Engineer: The target is a helix-turn-helix domain-containing protein from Synechococcaceae.

Target sequence: MVAGLSCLTPERVPSPGELLRTELERRGWSQSKLALLCGVSMTTVNRVISNRRGITPRLDAVLHRVLGSEPGYWLACNQRYRRSLGVRSAG

Starting nanobody, numbered sequentially along the chain: QVQLVESGGGLVQAGGSLRLSCAASGSTSGIVALGWYRQAPGKQRDFLAVINRAGNTDYADSVKGRFTISRDNAKNTAYLQMNSLKVEDTAVYYCAAYDLGVGLKQYWGQGTQVTVSS

Folding the sequences together gives this model.
């Protein structure tokens, strides 16, 4: 680790979809089960999992209630991931 | 506080059918879904089926096509219709309620024994 600038090259930042997939695997849940517990469409869940859709404040609130994450956790994951894409391109 | 009471378990011959019921009582306004799990001796508790208030369902692959979950929202009751039962279906069957408060909480019933004989 090189001081200063090395703090700007972190290990690969996981996408919200990757994190969500991991959480479902840990619980043994299908995407369908998540959708019905969250009261959202299967399409919404599939698009988040496949990184075709980001995390909105409404979806974060639902995931907090269903998965028990801290409020804002999924929003923060989404923001960190999007920043990691911009930081890499700026290199 | 949510209380779940299962009924309808018992002894049945292979190929037969049973219908399980799960009545939810208490502070039920936060329940978003009701589900069924089972646990055979020495095994983990396995997911079987879940149904939400809108009637959307999900099933474990092992029971899809043989088991049907339904609910009566007015009675806060879920039903599990089990057809074409196999000896491998022998287990204690548990009702679960998914309750939204601070995070999703699962409440469990005491379980009902289902025994399938050949």
């Amino acid at each position: 680790m090189v001081a200063g600038l090395s703090c700007l090259t972190p290990e690969r930042v996981p996408s919200p979809g990757e994190l969500l997939r991991t959480e479902l695997e840990r619980r043994g849940w299908s995407q369908s089960k998540l959708a019905l517990l969250c009261g959202v469409s299967m399409t919404t869940v599939n698009r988040v999992i496949s990184n075709r859709r980001g995390i909105t404040p409404r979806l974060d609130a639902v995931l907090h209630r269903v998965l028990g994450s801290e409020p804002g956790y999924w929003l923060a994951c989404n923001q960190r991931y999007r920043r990691s894409l911009g930081v890499r391109s700026a290199g | 506080q949510v209380q779940l009471v299962e009924s309808g378990g018992g002894l049945v011959q292979a190929g037969g059918s049973l219908r399980l019921s799960c009545a939810a009582s208490g502070s039920t306004s936060g329940i978003v879904a009701l589900g069924w799990y089972r646990q055979a001796p020495g095994k983990q508790r396995d997911f079987l089926a879940v149904i939400n208030r809108a009637g959307n369902t999900d099933y474990a692959d092992s029971v899809k096509g043989r088991f049907t979950i339904s609910r009566d929202n007015a009675k806060n009751t879920a039903y599990l219709q089990m057809n074409s039962l196999k000896v491998e279906d022998t287990a204690v069957y548990y009702c679960a309620a998914y309750d939204l408060g601070v995070g999703l909480k699962q409440y469990w019933g005491q379980g009902t024994q289902v025994t399938v004989s050949s």

Analyst: Every structure and every change in binding here is predicted, not measured.

Engineer: What verdict would you give D58W in the binder's CDR2?

Analyst: Very unfavourable; predicted binding drops sharply. Binder Asp58 hydrogen-bonds to target Ser30 and Ser32, whereas the mutant has no reliable placement. A bulky indole probably cannot replace a small carboxylate among these hydroxyls.

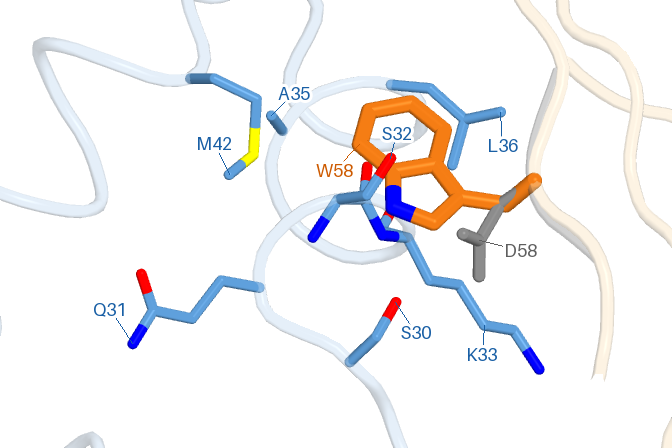
D58W overlaid on the earlier pose near target Ser30, Ser32 and Lys33, with the old side chain gray, the new one orange and target residues blue. Throughout, dashed lines are the polar contacts of just the one model drawn; the description keeps to bonds found in a majority of the models.

Engineer: Might Y98N with L104S, both in CDR3, bind more poorly?

Analyst: Yes, far poorer binding is expected. Binder Tyr98 hydrogen-bonds to target Lys33 and rests against Lys33 and Leu37, while binder Leu104 covers target Leu37 and Val66. Smaller polar replacements plausibly strip away that hydrophobic cover, though their effects can't be separated.

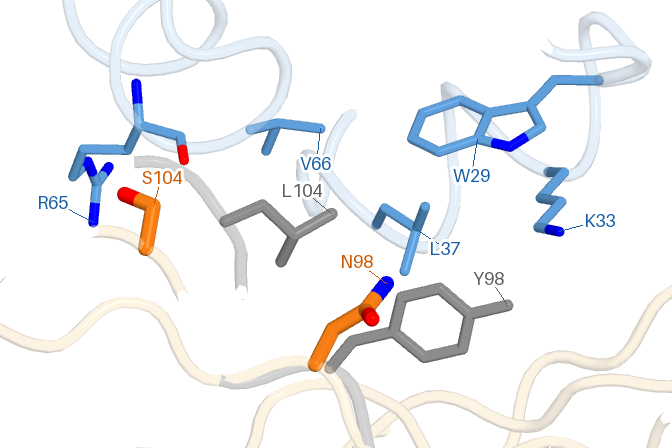
Y98N and L104S overlaid on the earlier pose, with target Lys33, Leu37, Arg65 and Val66.

Engineer: Is N52P with Y98L deleterious?

Analyst: Yes, severely so in the prediction. Binder Asn52, in CDR2, hydrogen-bonds to the backbone of target Leu36. Proline cannot donate that bond, and leucine lacks tyrosine's hydroxyl for target Lys33. Either loss could explain the uncertain docking.

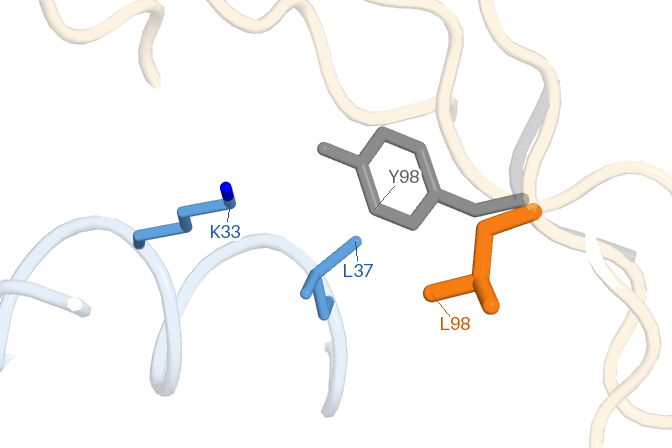
Y98L overlaid on the earlier pose, with target Lys33 and Leu37.

Engineer: What do N56A in CDR2 and G103E in CDR3 do to the strength of the complex?

Analyst: They strengthen the modelled complex greatly, and this mutant becomes the current lead. Binder residue 56 grazes target Leu36 before and after. Binder Gly103 skims target His64, Arg65 and Gly68, while Glu103 skims only Arg65. Elsewhere, binder Gly101 gains a backbone hydrogen bond to target Arg65, and binder Asp58 loses its bond to target Ser32. CDR3 may settle better, perhaps helped by charge attraction, but neither change can take sole credit.

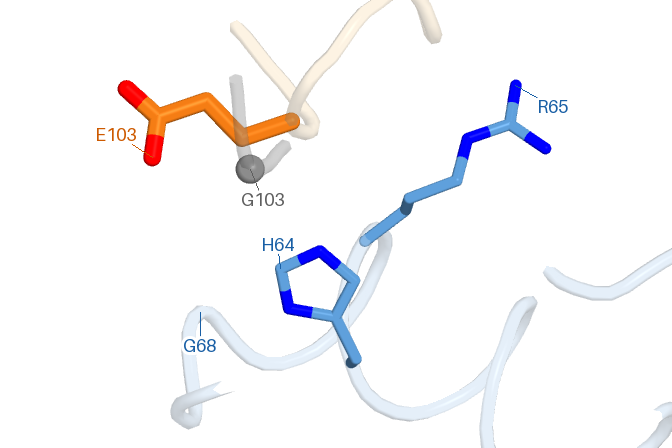
G103E, with target His64, Arg65 and Gly68.

Engineer: What is your verdict on E103Y?

Analyst: Favourable; predicted binding goes up, making this the current lead, with Ala56 retained. Where the glutamate only brushes target Arg65, binder Tyr103 lies against target His64, Arg65 and Gly68. A broad ring seems to suit this helix end, so negative charge is apparently unnecessary here.

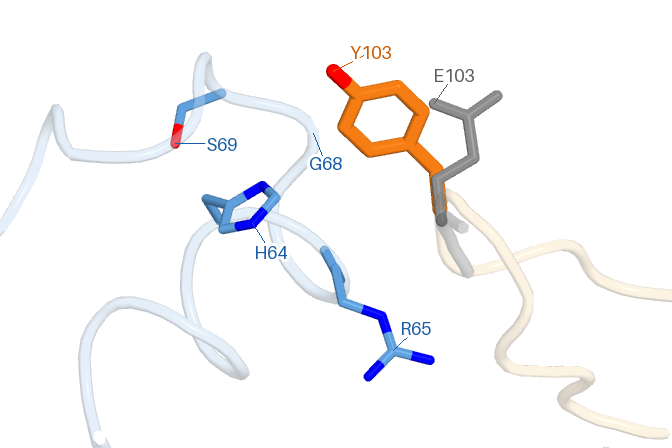
E103Y, with target His64, Arg65, Gly68 and Ser69.

Engineer: Might V32W in CDR1 with L100Q in CDR3 bind more poorly?

Analyst: Yes, it should bind much more poorly. Binder Val32 lightly touches target Leu37. Binder Leu100 nestles against target Arg65 and Val66, with a backbone hydrogen bond to Arg65. The mutant's position is uncertain: tryptophan may crowd the interface, or glutamine may be too polar.

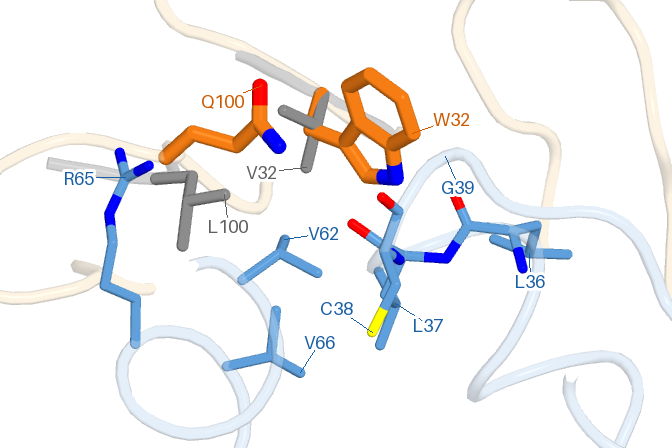
V32W and L100Q overlaid on the earlier pose, with target Leu36, Leu37, Arg65 and Val66.

Engineer: Is Y98G deleterious?

Analyst: Yes, it is predicted to be highly deleterious. Glycine removes both the hydroxyl that bonds to target Lys33 and the ring that meets Lys33 and Leu37. As a lone change, it shows how much the model depends on binder Tyr98.

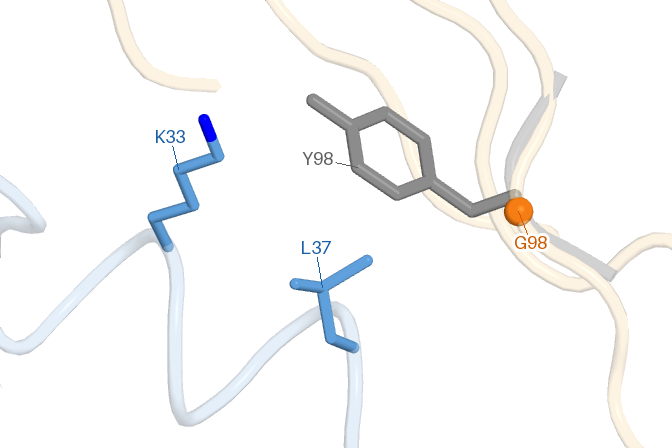
Y98G overlaid on the earlier pose, with target Lys33 and Leu37.

Engineer: What does T57I in CDR2 do to the complex?

Analyst: Nothing notable to its predicted strength, so the current lead stays. Binder Thr57 grazes target Ser32 and Leu36, and isoleucine grazes only Leu36. The position seems too peripheral for extra hydrophobicity to pay.

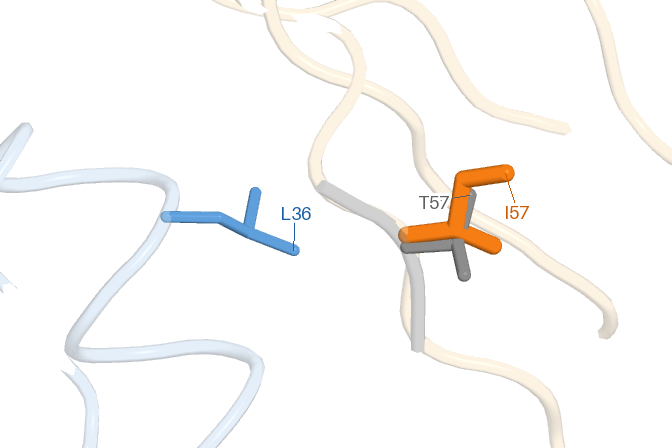
T57I, with target Leu36.

Engineer: How would you judge A56N with V102Y?

Analyst: Neutral; computed binding is about flat, and neither is kept. Binder residue 56 still just reaches target Leu36, and binder residue 102, in CDR3, just reaches target Arg65. Restoring asparagine suggests that Ala56 contributes little, unless the two changes offset each other.

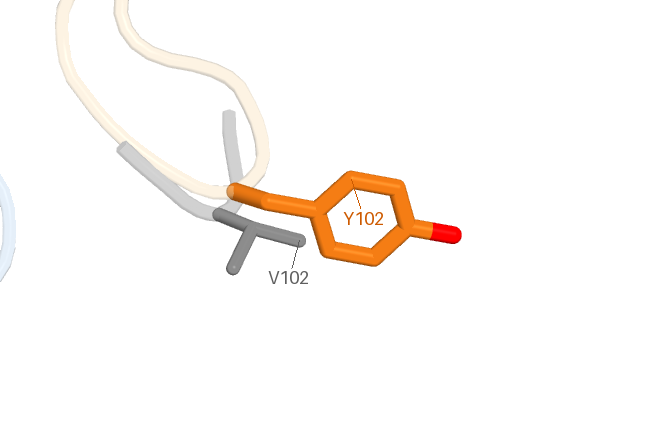
V102Y, with no target residue close enough to be drawn.

Engineer: Might G101W bind more poorly?

Analyst: Yes, much poorer binding is expected. Binder Gly101 makes its hydrogen bond to target Arg65 through the backbone, and with tryptophan there is no dependable docking. The loop may need glycine's flexibility or small size to make that approach.

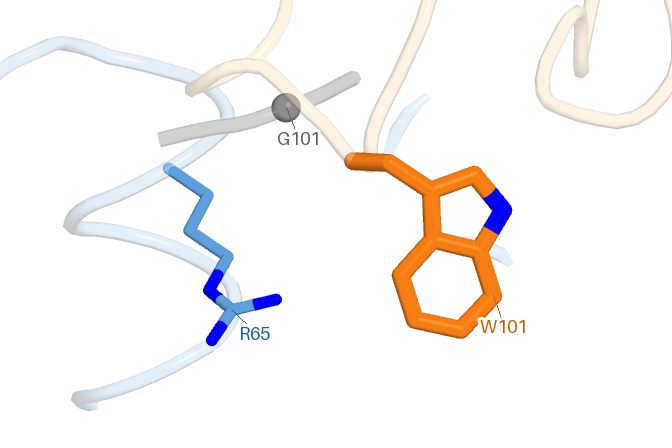
G101W, with target Arg65.

Engineer: Is Y98W with L100F deleterious?

Analyst: Yes, the prediction is far worse. Both replacements are larger hydrophobic residues, so shape may matter in the binder's fit against target Lys33, Leu37, Arg65 and Val66. Tryptophan also lacks tyrosine's hydroxyl. Either change could be responsible.

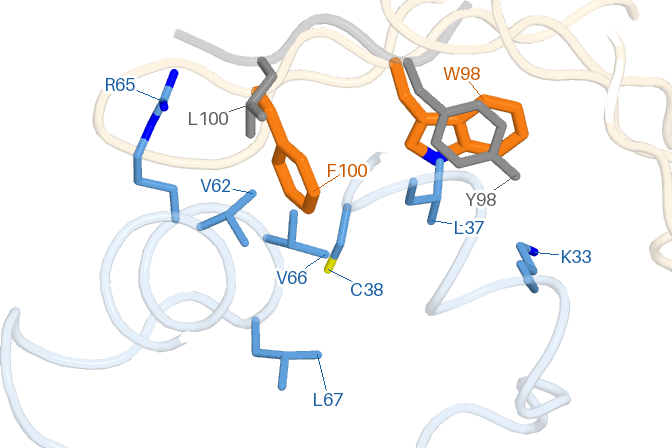
Y98W and L100F overlaid on the earlier pose, with target Lys33, Leu37, Arg65 and Val66.

Engineer: What does L100E do to the strength of the complex?

Analyst: It weakens the modelled complex greatly, leaving no trustworthy arrangement. Although target Arg65 is positive, binder Leu100 also sits against the nonpolar target Val66. Burying a carboxylate there probably costs more than any charge attraction returns.

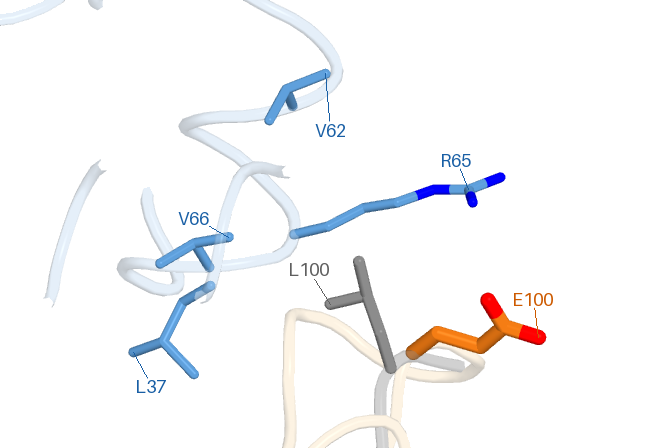
L100E, with target Leu37, Val62, Arg65 and Val66.

Engineer: What verdict would you give N52T with L100Y?

Analyst: Very unfavourable; predicted binding falls steeply. Threonine may be too short to reproduce binder Asn52's bond to the target Leu36 backbone, and tyrosine may be too large for leucine's place by target Arg65 and Val66. The blame can't be divided.

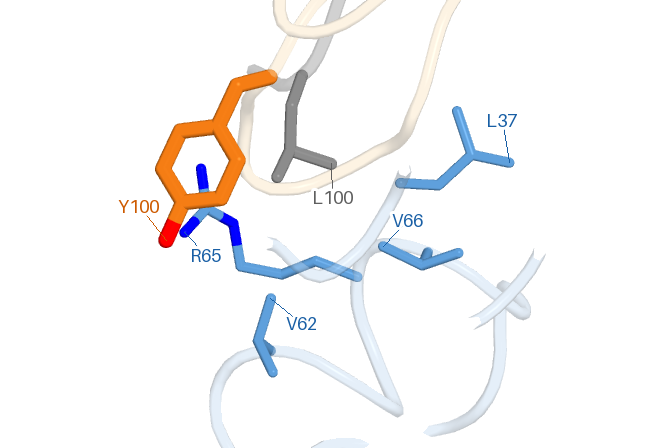
L100Y overlaid on the earlier pose, with target Leu37, Val62, Arg65 and Val66.

Engineer: Might D58Y with L100Y bind more poorly?

Analyst: Yes, it is expected to bind far more poorly. In the current lead, binder Asp58 hydrogen-bonds to target Ser30 and lies against Ser32 and Lys33. Tyrosine removes its charge and adds bulk, but L100Y is present again and might account for the drop alone.

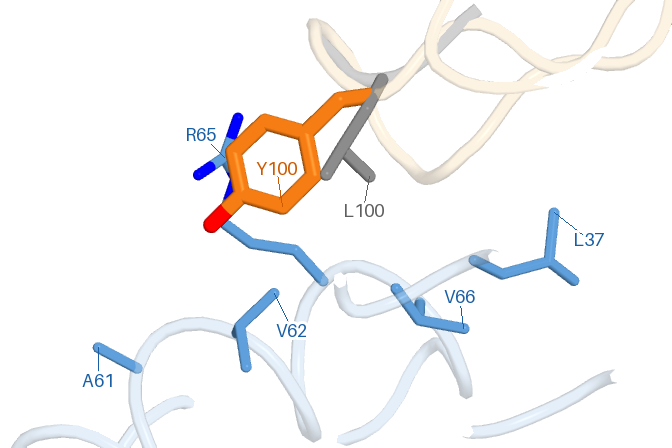
L100Y overlaid on the earlier pose, with target Leu37, Ala61, Val62, Arg65 and Val66.

Engineer: Is D58Q with V102D deleterious?

Analyst: Yes, strongly, according to the model. Glutamine can hydrogen-bond, but it is longer than binder Asp58 and offers no negative charge beside target Lys33. Binder Val102 only skims target Arg65, which makes position 58 the likelier cause, though aspartate at 102 could disturb the loop.

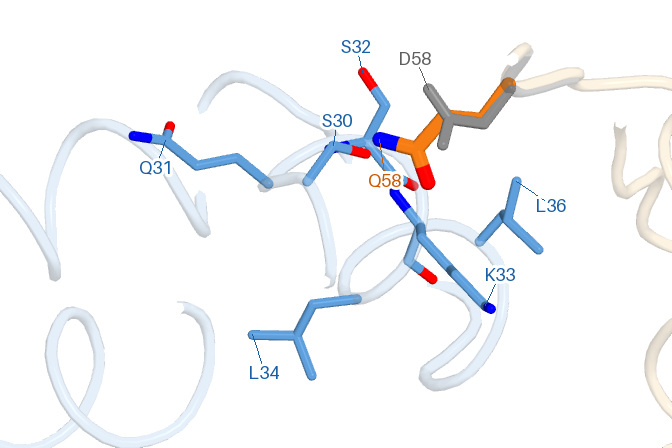
D58Q overlaid on the earlier pose, with target Ser30, Ser32, Lys33 and Leu36.

Engineer: What does V102L do to the complex?

Analyst: It leaves predicted strength about the same and is not carried forward. Like valine, binder Leu102 makes only glancing contact with target Arg65, so the extra carbon apparently finds little to cover.

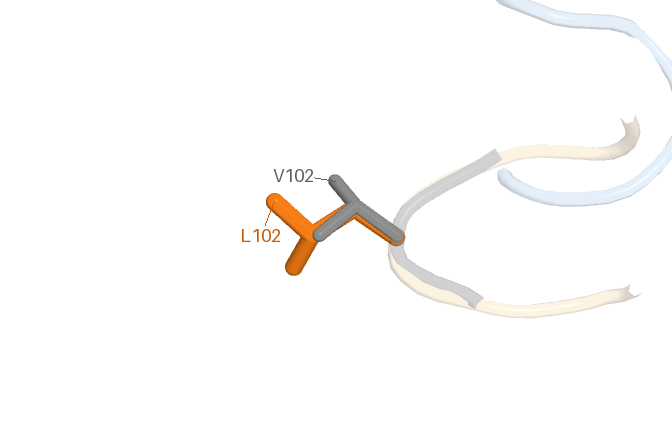
V102L, with no target residue close enough to be drawn.

Engineer: What is your verdict on A33L in CDR1 with A56Q in CDR2?

Analyst: Very unfavourable; computed binding goes far down. Binder Ala33 lightly touches target Leu36 and Leu37, and binder Ala56 brushes target Leu36. Such faint contacts don't explain the result. Since position 56 accommodates asparagine, crowding at 33 is a reasonable but unproven guess.

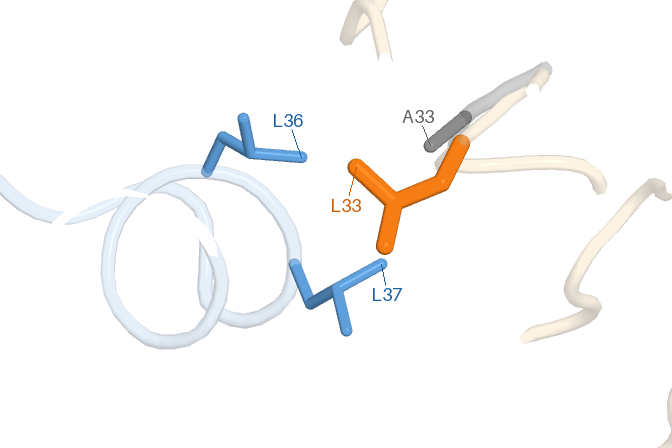
A33L overlaid on the earlier pose, with target Leu36 and Leu37.

Engineer: Might V32I with Y98I bind more poorly?

Analyst: Yes, far poorer binding is expected. Isoleucine adds little to binder Val32, at the fringe of target Leu37, but at 98 it removes the ring and the hydrogen bond to target Lys33. That seems the likelier cause, as every mutant lacking Tyr98 fares badly.

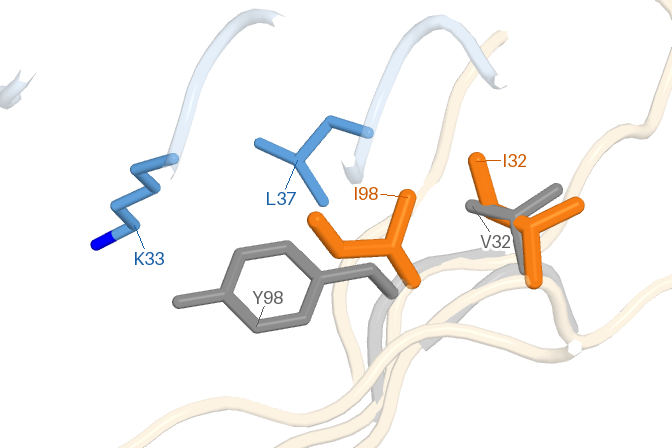
V32I and Y98I overlaid on the earlier pose, with target Lys33 and Leu37.

Engineer: Which design is best overall?

Analyst: The one carrying N56A and G103Y relative to the start. It is predicted to bind far better than the starting nanobody, with a confidently modelled interface.

Its sequence: QVQLVESGGGLVQAGGSLRLSCAASGSTSGIVALGWYRQAPGKQRDFLAVINRAGATDYADSVKGRFTISRDNAKNTAYLQMNSLKVEDTAVYYCAAYDLGVYLKQYWGQGTQVTVSS

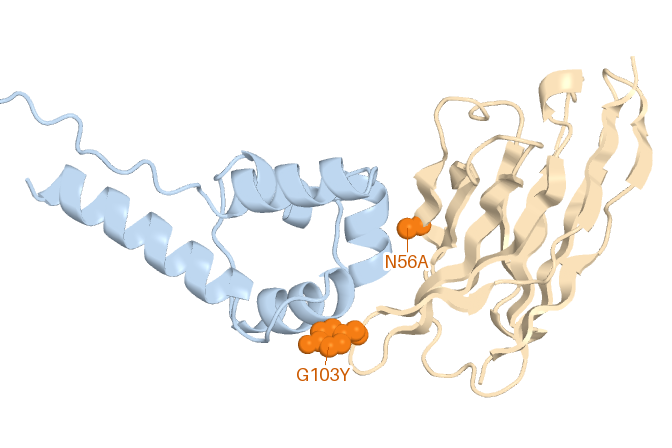
The whole final complex, with the target pale blue, the binder pale orange and side chains that differ from the start as orange spheres.

Engineer: What does this target want from a binder?

Analyst: The predictions favor covering two helical patches. At the first, binder Tyr98 supplies a ring against target Lys33 and Leu37 and a hydrogen bond to Lys33, which binder framework Tyr37 also bonds. Binder Val50 and Asn52 meet target Leu36, the asparagine bonding to its backbone, and the short, acidic binder Asp58 bonds to target Ser30.

At the second, they favor binder leucines at 100 and 104 against target Val66, glycine at 101, and backbone hydrogen bonds from all three to target Arg65. An aromatic side chain at binder 103 adds contact with target His64, Arg65 and Gly68.

The changes tried at binder 57 and 102 offer no predicted gain. Avoid replacing binder Tyr98, putting bulk at 58 or 101, or placing charge at 100. Rings at 100 and enlargement at 32 or 33 also look risky, though that evidence comes only from paired changes.